# Refining a nanobody against a ThiS family protein

The starting design was a 121-residue nanobody that lay across the strands and loops of a ThiS family protein from Halarsenatibacter silvermanii. Every structure and binding outcome here came from computation, and nothing was measured.

Target sequence: MKVRVRLFGHLKNYRPEESRETEIDLPAGSQLGDLVDELEIPREELQFSLLLVNGNQADLDKTLQKEDLVSFATVAEGG

Starting nanobody: QVQLVESGGGLVQAGGSLRLSCAASGYLGDILFLGWFRQAPGKEREGVAAMNNPGDGALYADSVKGRFTISRDKGKNTVYLQMDSLKPEDTATYYCAASPEGFDEDDVDQWGQGTQVTVSS

A model of the two together, with the target as the first chain:
Amino acid sequence: MKVRVRLFGHLKNYRPEESRETEIDLPAGSQLGDLVDELEIPREELQFSLLLVNGNQADLDKTLQKEDLVSFATVAEGG
Amino acid sequence: QVQLVESGGGLVQAGGSLRLSCAASGYLGDILFLGWFRQAPGKEREGVAAMNNPGDGALYADSVKGRFTISRDKGKNTVYLQMDSLKPEDTATYYCAASPEGFDEDDVDQWGQGTQVTVSS
């Protein structure tokens, strides 16, 4: 199944391509945590992030569906 | 188009509290985040706190975590920033912001005009 992924703030470093949105192919029944692993994001990098599935906050055990929009948001402090 | 109106700024002594409000009006159907940035003189604008549109998640800058709380009323398009244990370094113009995607400065579609917060020692 394909999901749509957007990464923001310091998590832009984990974008698989130089695009604001990337499609990621996952096995049916995959959870948000499986997407995190596929993107190679260390779990500690999510400590101050908000993970959204179709606009709603989600935990890593959230089961994903095809065409889900997954956003990884942060607040970027200035220098 | 969405319009944002801030209120609640002022002068307060260190250790004090303020509550900012941001009333959002107009079309909010594609807005994912409402929240706050701030800018001190001579500094870049920085993110402070944000809440997603359903209101089930919140983000905070490290410098304000544990002291500031973002919230919203159900059924209203108003977000609040409760600022406790204020420090002189919290002195800034605070801007309400609306974004359809993330909460980086470049993601913001609409800005409020800003409200001044001044924390004296």

Numbering runs sequentially along each chain, without an antibody scheme, and residues are the binder's unless marked as the target's.

F33 in CDR1 and L59 in CDR2 covered a hydrophobic patch including target L50, L52, A73 and V75. N52 and D56 hydrogen-bonded to the target's G55–Q57 loop. In CDR3, E101 formed salt bridges with target R6 and R20, and D104 with target K12. The framework held the target's tail, A76–G78.

## 1. L59→I, G102→S, D107→V

These substitutions were predicted to destabilize the complex. I59 no longer reached target S49 or A73, and V107 left target F8. S102 and F103 gained hydrogen bonds to the target's T74 backbone, but E101 lost target R6, and D104 lost target G9 and K12. CDR3 may have traded away more valuable contacts than it gained. The start remained the reference.

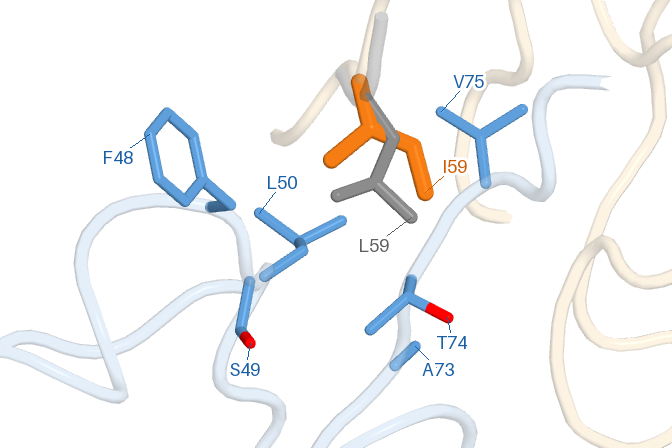
L59→I beside target S49, L50, A73 and V75, with the old side chain gray, the new one orange and target residues blue. Throughout, dashed lines are the polar contacts of just the one model drawn; a bond that most other predictions lack is treated as absent in the text.

## 2. F103→Y

The computed call for F103→Y was worse. This CDR3 ring grazed target T74 and V75 before, and T74 and A76 afterward. Framework G47 lost its backbone hydrogen bond to target A76, suggesting that the added hydroxyl disturbed the seating of the tail.

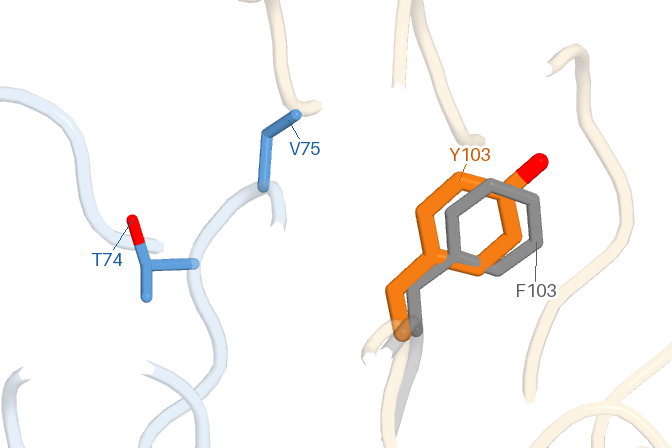
F103→Y with target T74 and V75.

## 3. L32→F, N52→L, D56→P

With these in place, the nanobody was expected to bind far worse. L32 had rested against target L52 and G55, and the candidate had no reliable placement. Neither leucine nor proline offers side-chain hydrogen bonds, so the grip on the target's G55–Q57 loop plausibly suffered.

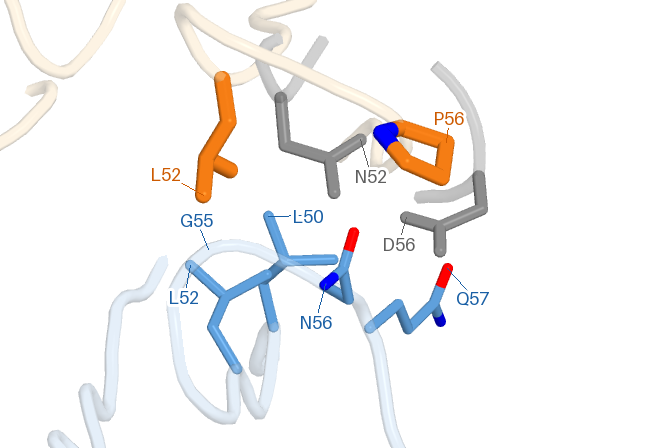
N52→L and D56→P with target L52, G55, N56 and Q57.

## 4. L32→N, N52→H, G102→F

This candidate's predicted binding fell far below the reference's. Its pose was too uncertain to read contacts from. Asparagine made a hydrophobic contact with target L52 polar, while the new rings may have crowded target G55 and F8.

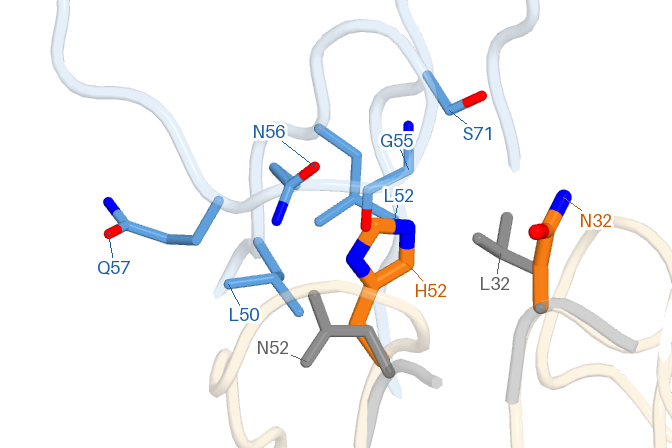
N52→H and L32→N laid onto the earlier design's pose, near target L52, G55 and N56.

## 5. N52→H, D104→V, D107→R

Taken together, these appeared to strongly disfavor modelled binding, and no dependable pose emerged. Valine could not keep D104's salt bridge to target K12, and arginine brought positive charge toward an already basic surface. Either change, or the histidine, could have been responsible.

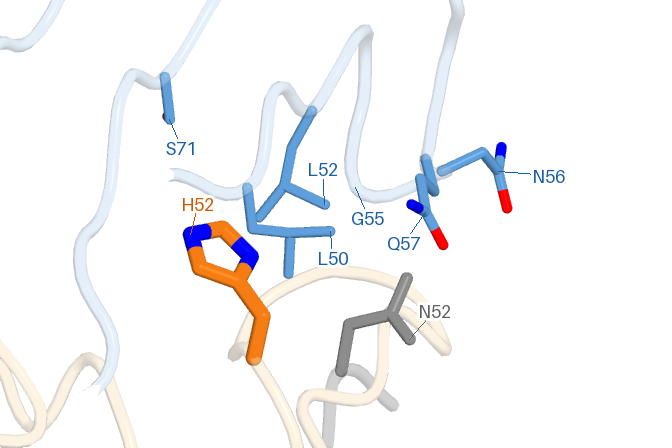
N52→H with target L50, L52, G55 and N56.

## 6. E101→D, G102→V, F103→S

These CDR3 substitutions were predicted to weaken binding greatly, leaving the binding mode unresolved. Aspartate kept E101's charge but may have been too short for target R6 and R20. Replacing a flexible glycine and a large ring could also have reshaped the loop.

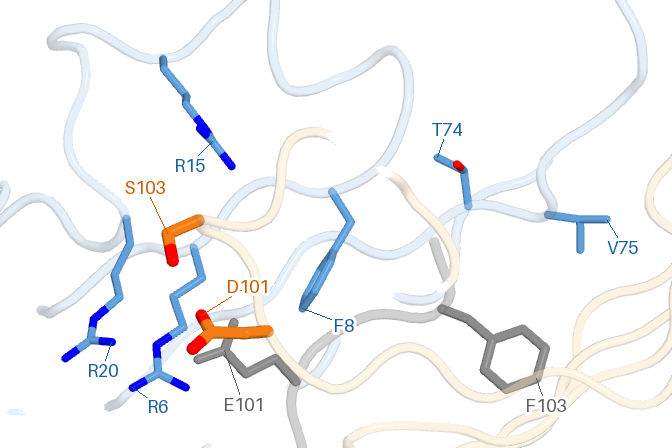
E101→D and F103→S with target R6, F8, R20 and V75.

## 7. A50→V, G102→S, D106→E

This set was predicted to stabilize the complex and became the reference. Positions 50 and 106 had lacked steady contacts. Now V50 met target V75, and the longer E106 formed a salt bridge with target K12. S102 settled against target F8 as E101 and D107 left it, and L59 exchanged target A73 for F48.

Extra reach toward chemically matching partners probably helped, although no substitution was isolated. G102→S had also appeared in the unsuccessful first candidate.

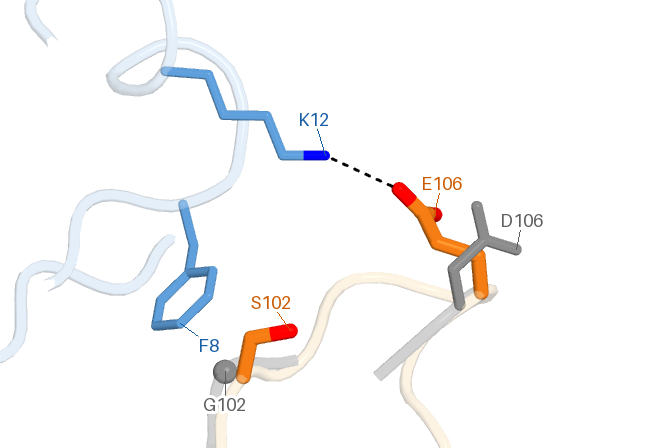
D106→E and G102→S with target F8 and K12.

## 8. F33→L

For F33→L, the computed call was better, and it was carried forward. Phenylalanine had pressed against target L50, L52 and A73, whereas leucine only brushed them. Meanwhile, E101 gained packing against target R6 and F8. A smaller hydrophobic side chain may have let CDR3 sit closer.

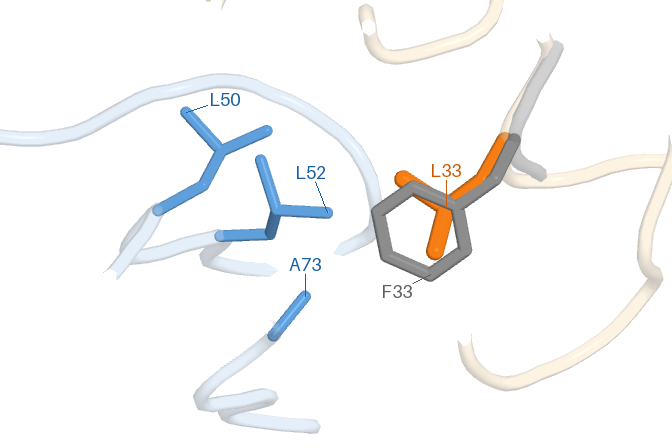
F33→L with target L50, L52 and A73.

## 9. N52→D, G57→L, E101→D

Carrying these substitutions, the nanobody was expected to bind far worse and could not be placed reliably. Possible causes included a new charge beside the target's G55 backbone, added bulk near target L50 and Q57, and shorter reach toward target R6 and R20.

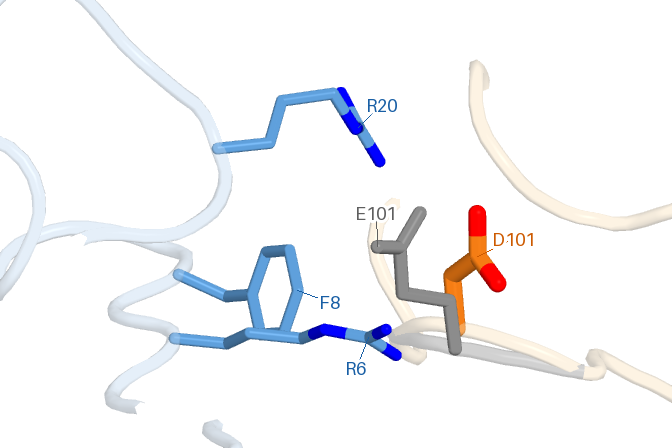
E101→D laid onto the earlier design's pose, with target R6, F8 and R20.

## 10. L33→M

The L33→M candidate greatly underperformed the reference in predicted binding. Both side chains made only glancing contact with target L50, L52 and A73, so the contacts did not explain the drop. Hydrophobicity alone was evidently not enough here.

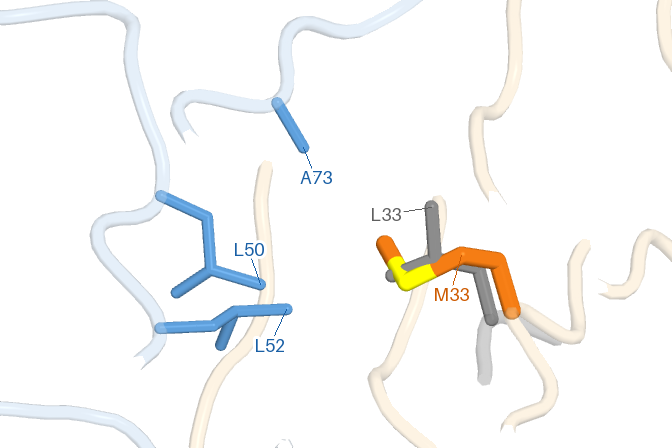
L33→M with target L50, L52 and A73.

## 11. N52→H, D104→Q, E106→Y

As a group, these appeared highly unfavorable to modelled binding, and gave no trustworthy pose. The acidic partners of target K12 were neutralized, and histidine again replaced the asparagine that bonded to target G55. N52→H was a recurring suspect, but always in company.

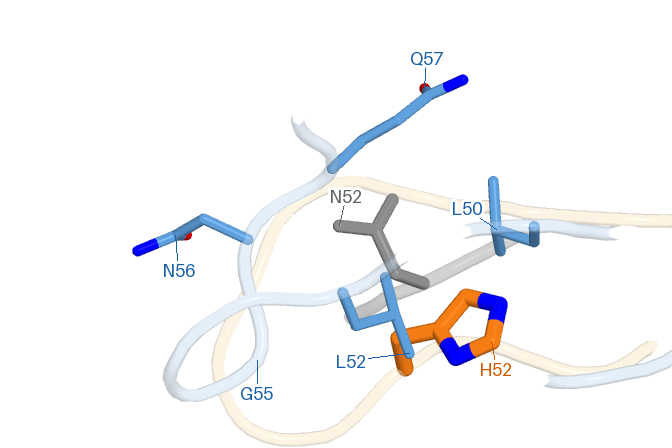
N52→H with target L52, G55, N56 and Q57.

## 12. A58→P, S102→P, D104→T

These were predicted to weaken binding sharply, with the pose left uncertain. Prolines may have distorted CDR2 near target L50 and CDR3 near target F8, while threonine removed the charge that D104 had offered target K12.

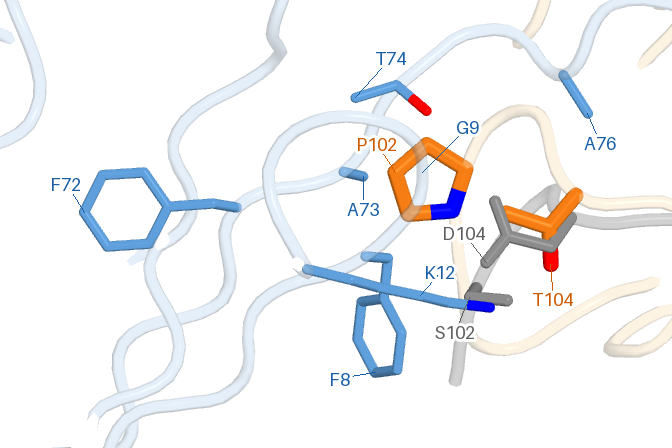
D104→T and S102→P laid onto the earlier design's pose, near target F8, G9 and K12.

## 13. P54→A

P54→A left the modelled complex about as stable as before and was not adopted. Proline had leaned on target N56, while alanine only skimmed target G55 and N56. That packing apparently contributed little.

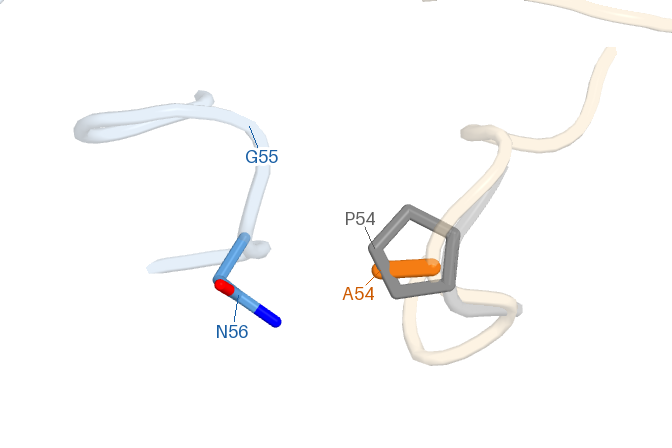
P54→A with target G55 and N56.

## 14. L59→I, D104→V, E106→L

Here the computed call was far worse. V104 and L106 made no lasting contacts, giving up the salt bridges to target K12 and the hydrogen bond to target G9. E101 lost target R6, and I59 lost target F48 and S49, although L33 gained packing on target A73. Removing acids from a basic patch was the likeliest cost.

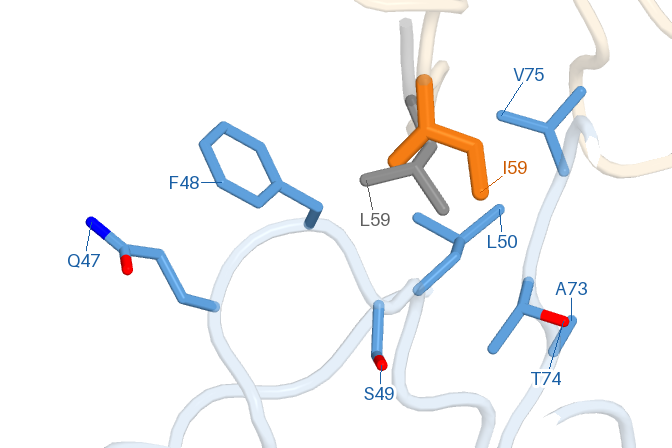
L59→I with target F48, S49, L50, T74 and V75.

## 15. V50→T, L59→A, P100→T

With these in place, the nanobody was expected to bind better, and it became the reference. T50 kept the contact with target V75, and position 100 still had no steady partner. A59 only grazed the surface leucine had covered, while P54 and E101 lost packing on target N56 and R6, respectively.

The gains came in the framework: E46 hydrogen-bonded to the target's G78 backbone, the S63 backbone bonded to target E77, and D62 met target F48. Trimming position 59 may have let the framework settle closer, though the substitutions were not separated.

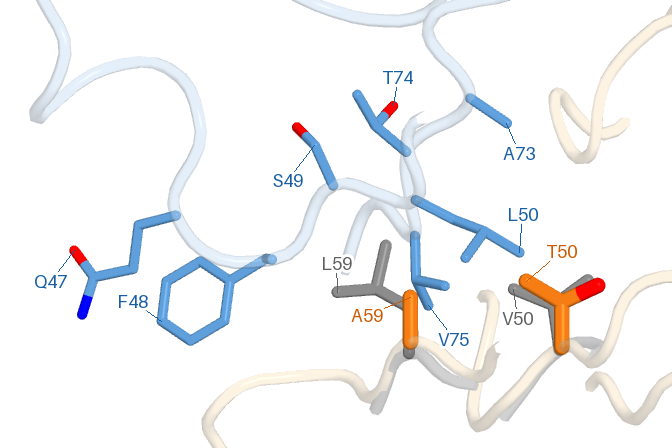
L59→A and V50→T with target F48, S49, L50 and V75.

## 16. G57→D

The G57→D candidate trailed the reference badly in predicted binding and had no convincing pose. Glycine had sat lightly against target L50 and Q57. Since the candidate with leucine here also fared poorly, this spot may lack room for a side chain or need glycine's backbone flexibility.

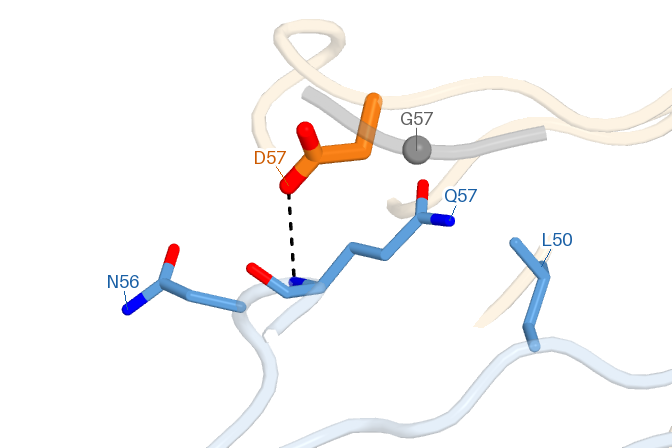
G57→D with target L50, N56 and Q57.

## The best design and what the target wants

Candidate 15 was the best overall, with predicted binding far better than the start and a confidently modelled interface. It carried F33→L, A50→T, L59→A, P100→T, G102→S and D106→E.

Final nanobody: QVQLVESGGGLVQAGGSLRLSCAASGYLGDILLLGWFRQAPGKEREGVATMNNPGDGAAYADSVKGRFTISRDKGKNTVYLQMDSLKPEDTATYYCAASTESFDEEDVDQWGQGTQVTVSS

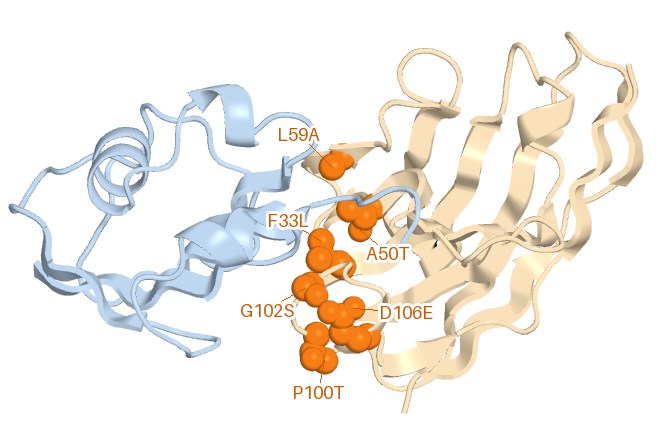
The final complex, with the target pale blue, the binder pale orange and side chains that differ from the start as orange spheres.

The predictions favored an acidic CDR3 against the target's basic patch: E101 at target R6 and R20, D104 and E106 at target K12, and D107 at target R20, with a small S102 against target F8. They also favored keeping polar N52 and D56 on the target's G55–Q57 loop, hydrophobic L32 on target L52, and framework E46, G47, D62 and S63 along the target's tail.

Over the hydrophobic patch, fit seemed to matter more than bulk. Leucine was preferred at 33, and the best combination had threonine at 50 and alanine at 59. The predictions argued directly against methionine at 33, aspartate at 57 and tyrosine at 103. Less certainly, since these came only in combinations, they argued against replacing N52, shortening E101, putting isoleucine at 59 or removing the acids facing target K12.